How can a small protein grip a surface that is part oily and part charged? This site on an SRPBCC family protein from an Actinomycetes bacterium mixes leucine, valine and phenylalanine side chains with acids, arginines and polar loops. The binder facing it has 65 residues and two helices.

Target sequence: MPTYECVDEMTIDGTAAECFASLADEVAGRSAWWVPFVVMRPKDEGPAGERNDLVERLASPEGTTDRYWSTARMSIRVTGVEADRRVVLKEEGGDFRGFEEWTFEPLDDDRTLVRVHWLSEPHGLMRLVAPFSRVVEDHSFIVREGLRGMGHYVAERRRRHRSDGGPGAADRPRG

Starting binder: MSEEERKAIEKFEEANRKLNEAFAKLKEAQEKGESEEALQALLNELQKADEELRKRIEEIEEARS

Modelled complex:
């Protein structure tokens, strides 16, 4: 009966391609920028055998990932991809059924507006638990922490690719 | 990240673990068909753990203000 919906967004200092790749890394278990708020455990996707690019991995029917979020556990599958612009994750198992749409809108050459639209409903035992929690507010907090983590992850990757970066970066306050 | 923020995140991690444990106990009790009274006690524990988690979330947000 209750359908939950929230939209969260943040401007990230990174290109749409970098932000898109960051989400692909996390869903595939290659990064941990959403820890401790969300943990992704890719299911055994079987023997892909060969390297897959980011788009193929995200769109693979075997790309199901278990996601652990506060009190919720769910299986997600990538069901929509527009390279560097949009990813749709379907919640098809566990405590929720719905979807989560990520969009990556370039604002200029170095900044991206990342938006996350969640539309879902509780399933199973979560239907009993949900009246005792602030599901939408908690989800929104978790997503905002993820967006902050993505921003830090993109910044960290940029620093590694520019190993000769200026000395002043080491003196800046973190945060 | 400030020391205050780091400590708040550590407390969030502990609260989150306890909440997950409470949820797992409730799920197991439901699957085993335990009494209504036992399920209600576990639901109360879950609610307390959820309240603690919300407190830690607020502390993280305050540390960032």
């Amino acid at each position: 009966m209750p359908t939950y919906e929230c939209v969260d967004e943040m401007t990230i200092d990174g290109t749409a391609a970098e932000c898109f790749a960051s989400l692909a890394d996390e869903v595939a278990g290659r990064s941990a920028w959403w820890v401790p708020f969300v943990v992704m455990r890719p299911k055994d996707e079987g023997p892909a055998g060969e390297r897959n690019d980011l788009v193929e991995r995200l769109a693979s029917p075997e790309g199901t990932t278990d996601r652990y979020w506060s009190t919720a556990r769910m299986s997600i599958r990538v069901t929509g991809v527009e390279a560097d612009r949009r990813v749709v994750l379907k919640e098809e198992g566990g405590d929720f059924r719905g979807f989560e749409e990520w969009t990556f809108e370039p604002l200029d050459d170095d900044r991206t507006l990342v938006r996350v639209h969640w539309l879902s409903e509780p399933h199973g035992l979560m239907r009993l638990v949900a009246p005792f929690s602030r599901v939408v507010e908690d989800h929104s907090f978790i997503v905002r922490e993820g967006l902050r983590g993505m921003g830090h992850y993109v910044a960290e990757r940029r620093r590694r690719h520019r190993s000769d970066g200026g000395p002043g970066a080491a003196d800046r306050p973190r945060g | 990240m400030s020391e205050e923020e780091r400590k708040a995140i550590e407390k969030f991690e502990e609260a989150n673990r306890k909440l997950n444990e409470a949820f797992a106990k409730l799920k197991e009790a439901q699957e085993k068909g335990e009494s209504e009274e036992a399920l209600q006690a576990l639901l109360n524990e879950l609610q307390k753990a959820d309240e603690e988690l919300r407190k830690r979330i607020e502390e993280i947000e305050e540390a960032r203000s």

All structures and binding outcomes here are computed predictions that only experiments could confirm. Each variant is made from and compared with the working design, the best so far. Substitutions are always in the binder, and the residues they touch are the target's.

Problem: On helix 2, Ile60 rests on target Phe37, while Arg64 forms a salt bridge with Glu145 and lies against Arg148. What does I60Y+R64W do?

Solution: The variant scores below the working design. It has no reliable predicted placement, so contacts cannot show which substitution is responsible.

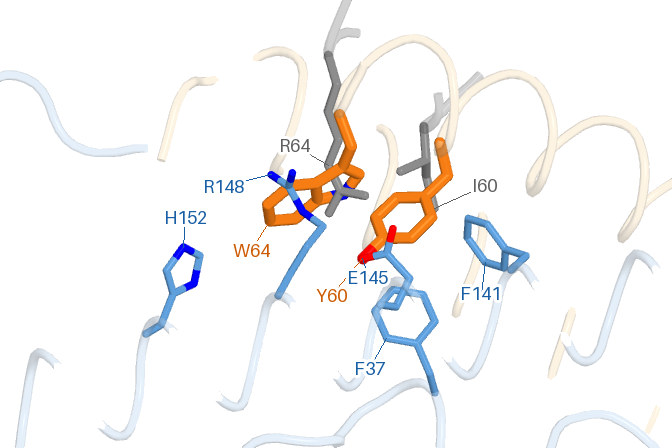
I60Y+R64W is laid onto the earlier pose near target Phe37, Glu145 and Arg148, with old side chains gray, new ones orange and target residues blue. Throughout, dashed lines are the polar contacts of just the one model drawn; the text follows the consensus of the predictions, so the two can differ.

Problem: Phe12, on helix 1, touches target Phe37. What comes of adding a hydroxyl with F12Y?

Solution: This variant scores far above the working design and replaces it. Tyr12 keeps Phe37 and also reaches Phe141, probably tying the two target rings into one aromatic cluster.

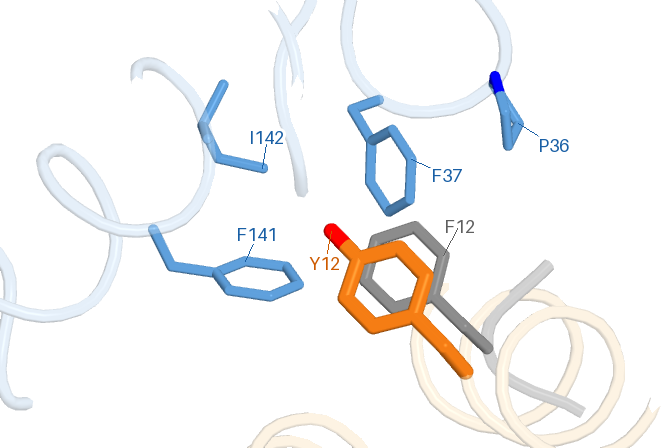
F12Y is shown with target Pro36, Phe37, Phe141 and Ile142.

Problem: Along helix 1, Leu19 meets target Thr71, and Phe23 covers Thr71, Leu125, Met126 and Val129. How does L19V+F23L fare?

Solution: It scores below the working design. Both new residues touch Thr71 and Leu23 retains Val129, but Leu23 misses Leu125 and Met126. The smaller side chains probably fill this patch less well.

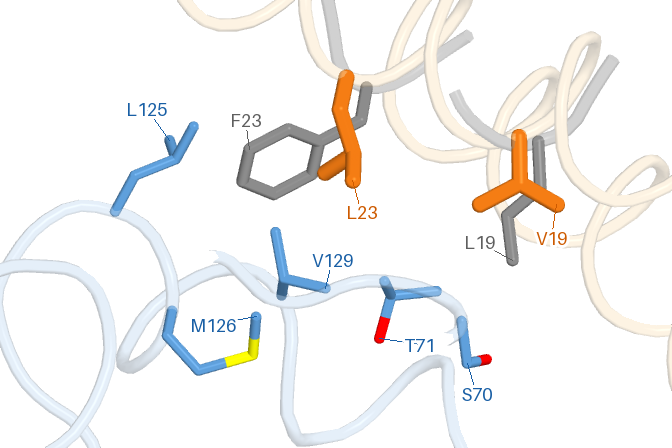
L19V+F23L is shown with target Thr71, Leu125, Met126 and Val129.

Problem: Glu13 on helix 1 touches target Pro36, and Gln47 on helix 2 grazes Phe132. What follows from E13M+Q47Y?

Solution: The result is about level, and the working design stays. Met13 still meets Pro36, while Tyr47 touches Val129 and hydrogen-bonds to the Leu128 backbone. Binder Leu43 and Asp50 lose contacts with target Leu128 and Ser133 respectively, which may cancel the gains.

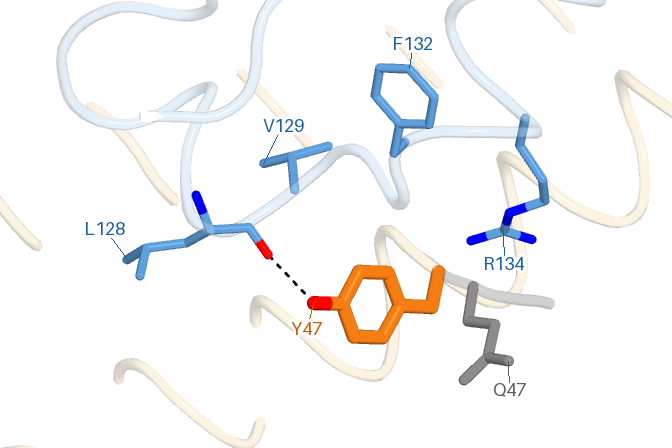
Q47Y is shown with target Leu128, Val129 and Phe132.

Problem: Ser2, in a binder loop, has no lasting target contact, and Gln47 only brushes target Phe132. What about S2T+Q47I?

Solution: The pair scores above the working design and is carried forward. Thr2 stays free, Ile47 settles against Phe132, and binder Asp50 gains a hydrogen bond to target Ser133. Nonpolar packing on the ring plausibly helps, though neither substitution is tested alone.

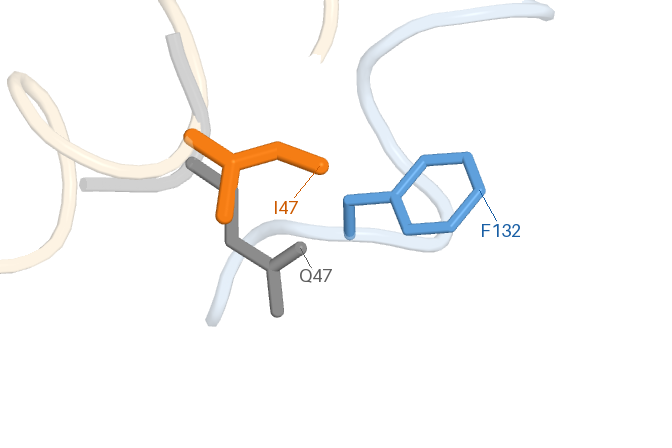
Q47I is shown beside target Phe132.

Problem: Leu26, on helix 1, leans on target Leu125. What happens when L26E puts an acid there?

Solution: The variant scores below the working design. Glu26 still touches Leu125, but binder Phe23 loses target Val129 and binder Leu43 loses Phe132. A charge is probably costly to bury beside leucine.

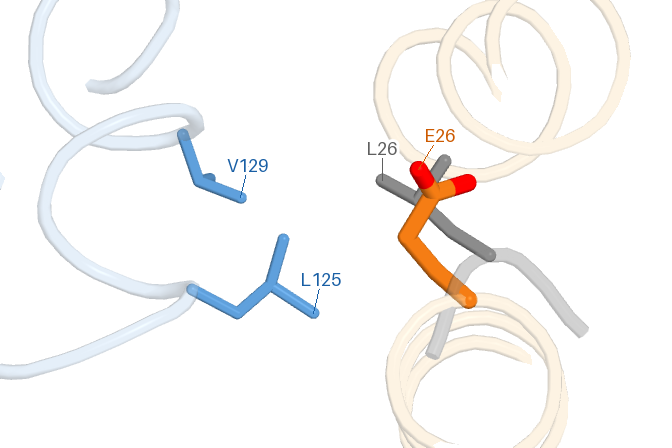
L26E is shown with target Leu125 and Val129.

Problem: Ile60 now contacts target Phe37 and Phe141. What is the effect of I60N?

Solution: It scores far below the working design, with no dependable bound arrangement. The likely reason is that a small amide, which prefers water, cannot replace hydrocarbon against two aromatic rings.

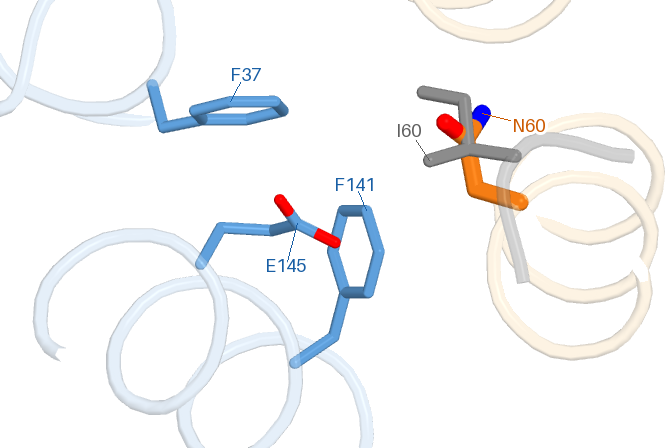
I60N is shown with target Phe37, Phe141 and Glu145.

Problem: Arg54, on helix 2, lies against target Arg134, another positive charge. What does reversing its charge with R54E do?

Solution: The reversal scores far below the working design, and the binder's placement becomes uncertain. Target Glu137 and Asp138 also belong to this site, so an acid may meet more repulsion than it relieves.

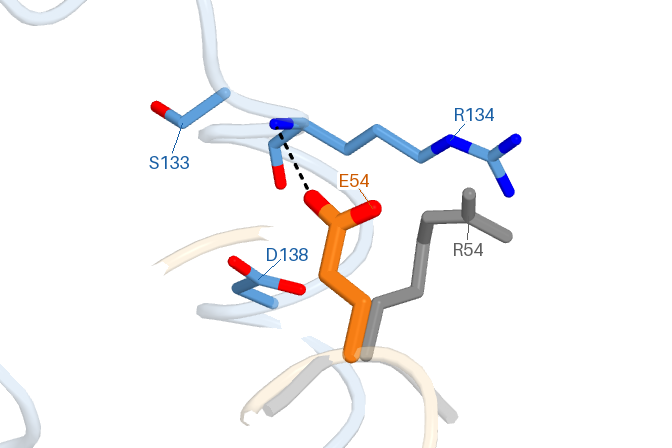
R54E is shown with target Ser133, Arg134 and Asp138.

Problem: On helix 1, Asn16 touches target Ser70 and Leu26 touches Leu125. How does N16E+L26V compare?

Solution: It scores far below the working design and yields no trustworthy pose. The new charge, the shorter nonpolar side chain or both could be responsible.

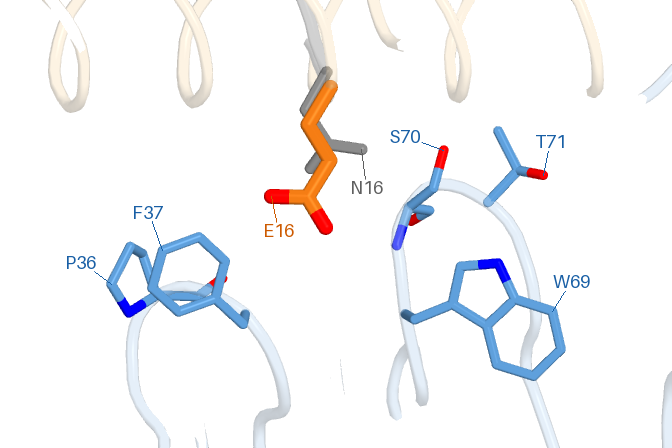
N16E is laid onto the earlier pose near target Trp69, Ser70 and Thr71.

Problem: Phe23 covers target Thr71, Leu125, Met126 and Val129, while Asp50 on helix 2 hydrogen-bonds to Ser133 near the like-charged Asp138. What does F23Y+D50N bring?

Solution: Scoring above the working design, this variant takes its place. Tyr23 keeps the three nonpolar partners and hydrogen-bonds to Asp95. Asn50 touches Ser133 and bonds to the Phe132 backbone. The added hydroxyl and the relief of charge repulsion may both contribute.

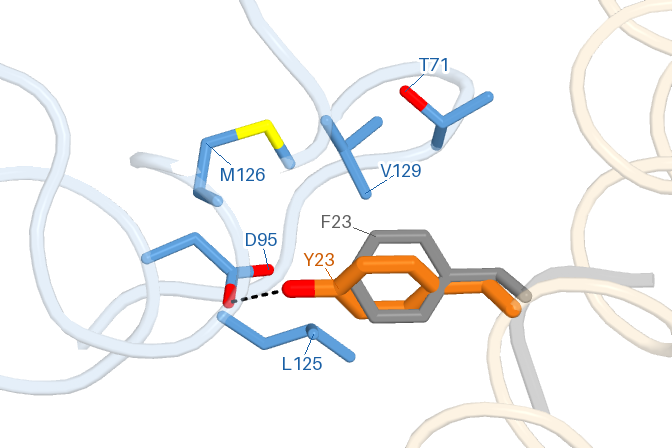
F23Y is shown with target Asp95, Leu125, Met126 and Val129.

Problem: Tyr23 engages target Asp95, Leu125, Met126 and Val129, whereas Asn44 on helix 2 has no regular partner. Where does Y23K+N44D land?

Solution: It scores far below the working design. Lys23 makes only a hydrogen bond to the Thr71 backbone, Asp44 stays unengaged, and binder Asn16 loses its bond to target Ser70. Removing the ring from the oily patch is the likelier cause.

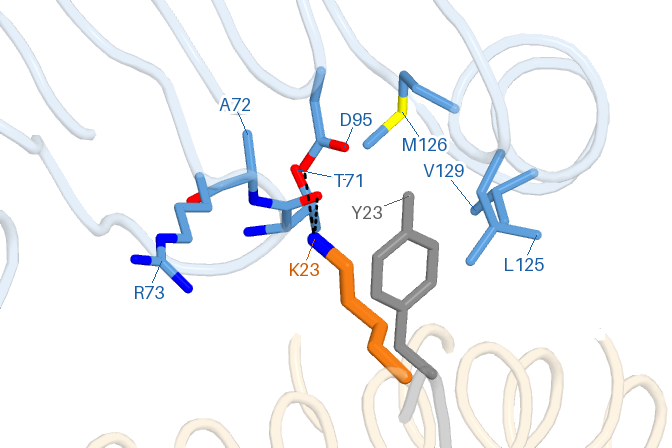
Y23K is shown with target Thr71, Asp95, Leu125 and Met126.

Problem: Leu26 still rests on target Leu125. How does a neutral amide, L26Q, do?

Solution: The variant scores below the working design. Gln26 keeps Leu125, but binder Leu43 shifts from target Phe132 to Leu128, and the bond from binder Asn16 to Ser70 goes. Taken with L26E, this suggests that polarity is unwelcome here even without charge.

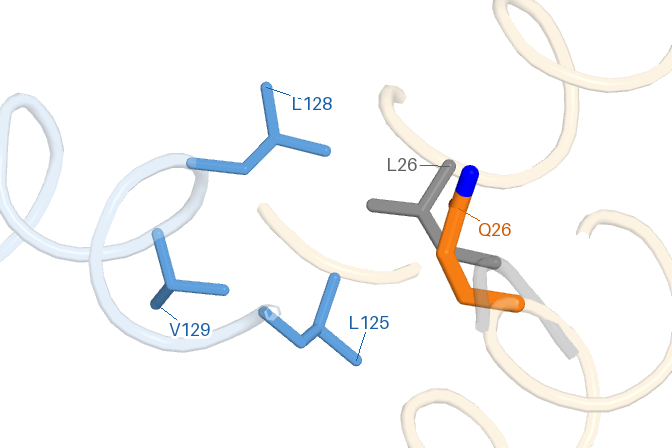
L26Q is shown with target Leu125, Leu128 and Val129.

Problem: Asn50 bonds to the backbone of target Phe132 and touches Ser133. What if N50Q lengthens it?

Solution: The two designs roughly tie, so Asn50 stays. Gln50 only skims Val129, Phe132 and Ser133, and binder Arg54 loses a salt bridge with target Asp138. The contacts do not explain why this costs so little.

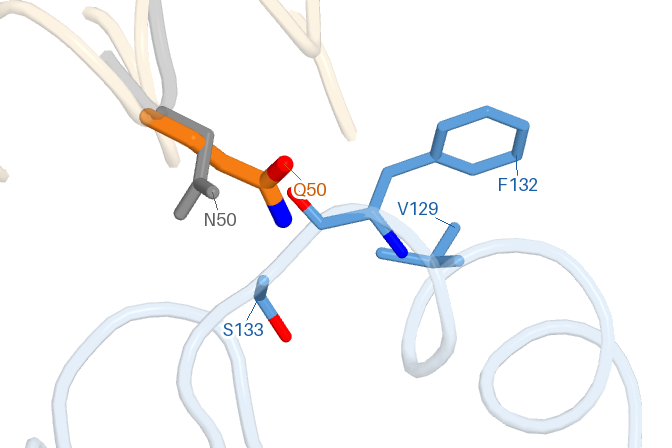
N50Q is shown with target Val129, Phe132 and Ser133.

Problem: Tyr23 hydrogen-bonds to target Asp95, and Glu61 on helix 2 touches Phe141 and pairs with Arg144. What results from Y23F+E61L?

Solution: This pair scores below the working design. Phe23 still covers the nonpolar patch and Leu61 meets Phe141, but the hydrogen bond and salt bridge are gone. Either loss could matter.

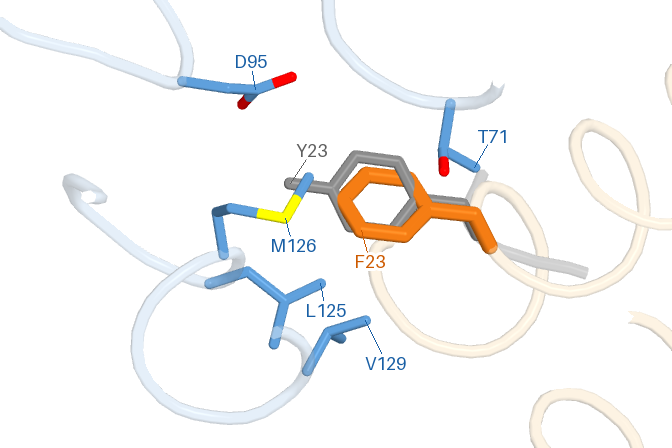
Y23F is shown with target Asp95, Leu125, Met126 and Val129.

Problem: On helix 2, Leu43 contacts target Phe132, and Glu61 contacts Phe141 and Arg144. What does L43I+E61V do?

Solution: It scores far below the working design. Both rings remain in contact, but the Arg144 salt bridge disappears, as does the bond from binder Asn50 to the Phe132 backbone. Two side chains branched near the backbone may also suit the helix less well.

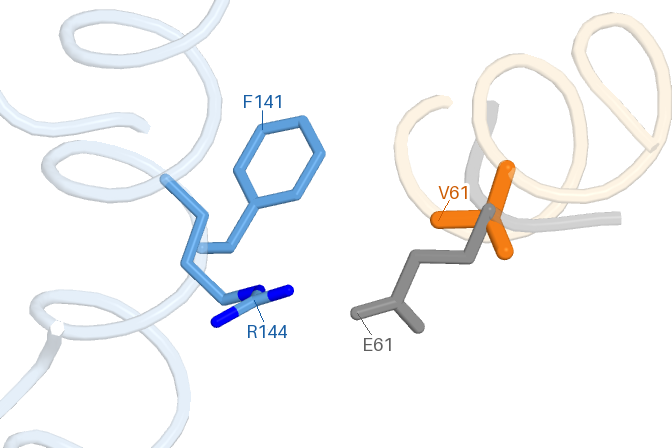
E61V is shown with target Phe141 and Arg144.

Problem: Leu46, on helix 2, touches target Val129, and Asn50 engages Phe132 and Ser133. How does L46Y+N50Y fare?

Solution: The variant scores above the working design and succeeds it. Tyr46 keeps Val129, while Tyr50 lies against Ser133 and Asp138 and hydrogen-bonds to Asp138 and the Arg134 backbone. Binder Tyr23 gains a bond to the target's Met126 backbone. Together these probably outweigh the lost bond between binder Asn16 and target Ser70.

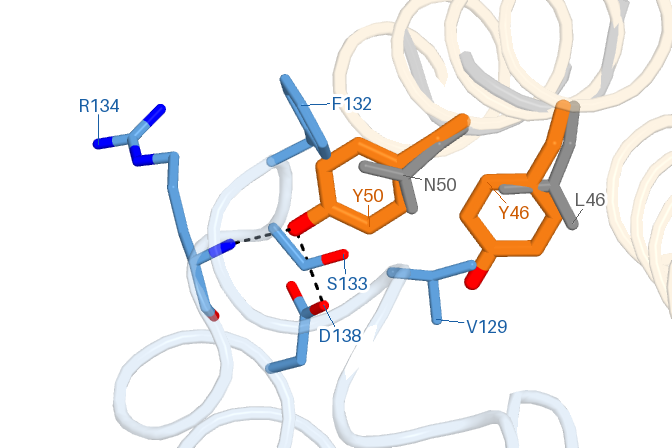
L46Y+N50Y is shown with target Val129, Ser133, Arg134 and Asp138.

Problem: Asn20 on helix 1 just reaches target Ser70, and Tyr50 bonds to Arg134 and Asp138. What comes of N20V+Y50K?

Solution: It scores below the working design. Val20 has no lasting contact, Lys50 touches Ser133 and forms a salt bridge with Asp138, and binder Tyr46 gains a bond to Ser133. These may not repay the lost ring and its hydrogen bonds, though Val20 could share the cost.

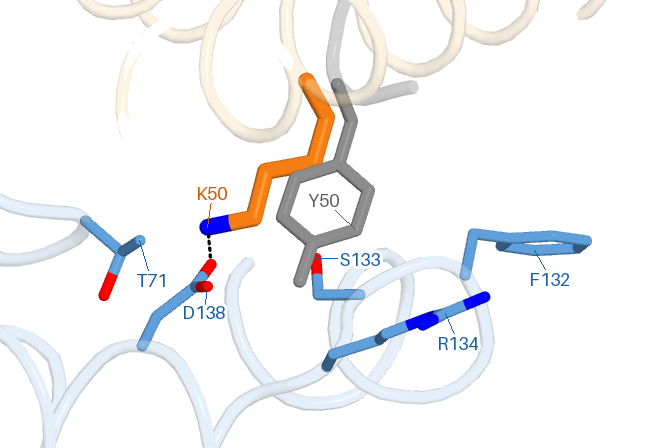
Y50K is shown with target Ser133, Arg134 and Asp138.

Problem: Leu43 sits on target Phe132, and Tyr50 engages Ser133, Arg134 and Asp138. What about L43V+Y50W?

Solution: This variant scores far below the working design. Val43 moves to Leu128, and Trp50 spreads over Thr71, Met126, Val129, Ser133 and Val135, bonding to Asp138 but not Arg134. Binder Tyr12 loses target Phe141 and binder Tyr23 loses Met126. Despite new contacts elsewhere, the pair seems to shift the binder off its aromatic anchors.

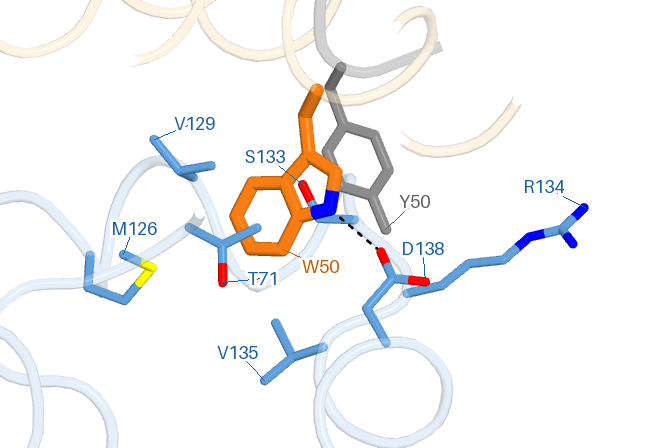
Y50W is shown with target Thr71, Met126, Val129, Ser133 and Asp138.

Problem: Leu43 touches target Phe132, and Arg64 pairs with Glu145 while lying against Arg148. What is the effect of L43Y+R64A?

Solution: The pair scores below the working design. Tyr43 meets Val129 instead, Ala64 loses touch with the target, and binder Tyr12 and Tyr23 lose Phe141 and Val129 respectively. Both the missing salt bridge and the displaced packing may count.

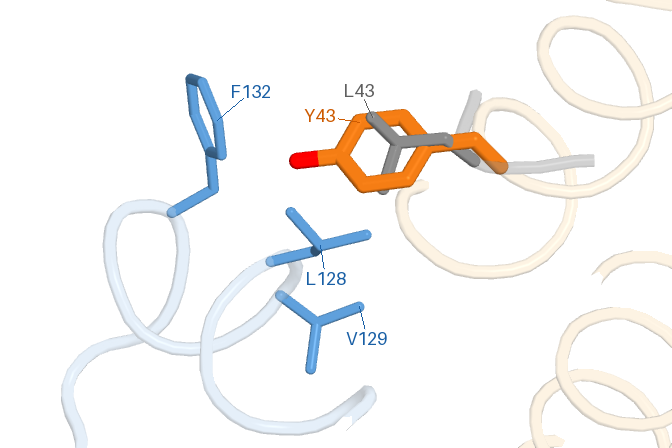
L43Y is shown with target Leu128, Val129 and Phe132.

The best design overall is the L46Y+N50Y variant, which differs from the start by S2T+F12Y+F23Y+L46Y+Q47I+D50Y. It scores far above the starting binder, and its interface is predicted with confidence.

Final binder: MTEEERKAIEKYEEANRKLNEAYAKLKEAQEKGESEEALQALLNEYIKAYEELRKRIEEIEEARS

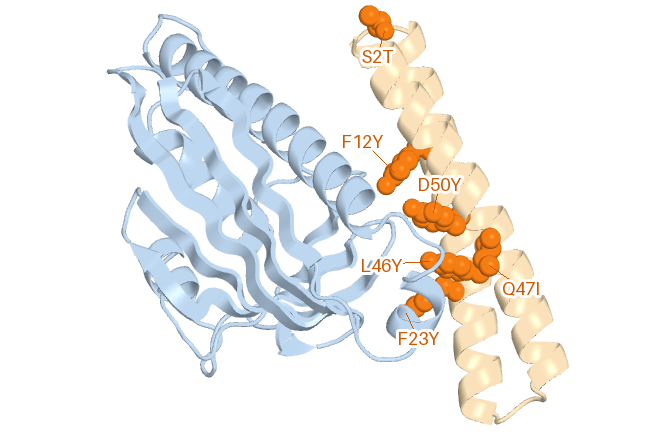
The final complex is shown with the target pale blue, the binder pale orange and side chains that differ from the start as orange spheres.

What does this target want from a binder? The predictions favor tyrosines where a ring can pack while its hydroxyl finds a partner. Binder Tyr12, the only gain isolated by a single substitution, joins target Phe37 and Phe141 and, in the final model, hydrogen-bonds to Ser70. Binder Tyr23 covers target Leu125, Met126 and Val129 while bonding to Asp95, and binder Tyr50 bonds to target Asp138 and the Arg134 backbone.

Around these, the models favor nonpolar packing: binder Leu26 on target Leu125, Leu43 and Ile47 on target Phe132, Tyr46 on target Val129, and Ile60 on target Phe37 and Phe141. They also favor keeping binder Arg54, which pairs with target Glu137 and Asp138 despite the nearby arginine. Support for binder Arg64 and Glu61 comes only from paired substitutions, and the Glu61 salt bridge is absent from the final model.

The predictions disfavor polar side chains at binder positions 26 and 60 and an acid at 54. Less certainly, since other substitutions accompany them, they disfavor losing the ring at 23, replacing leucine at 43, and lysine or tryptophan at 50.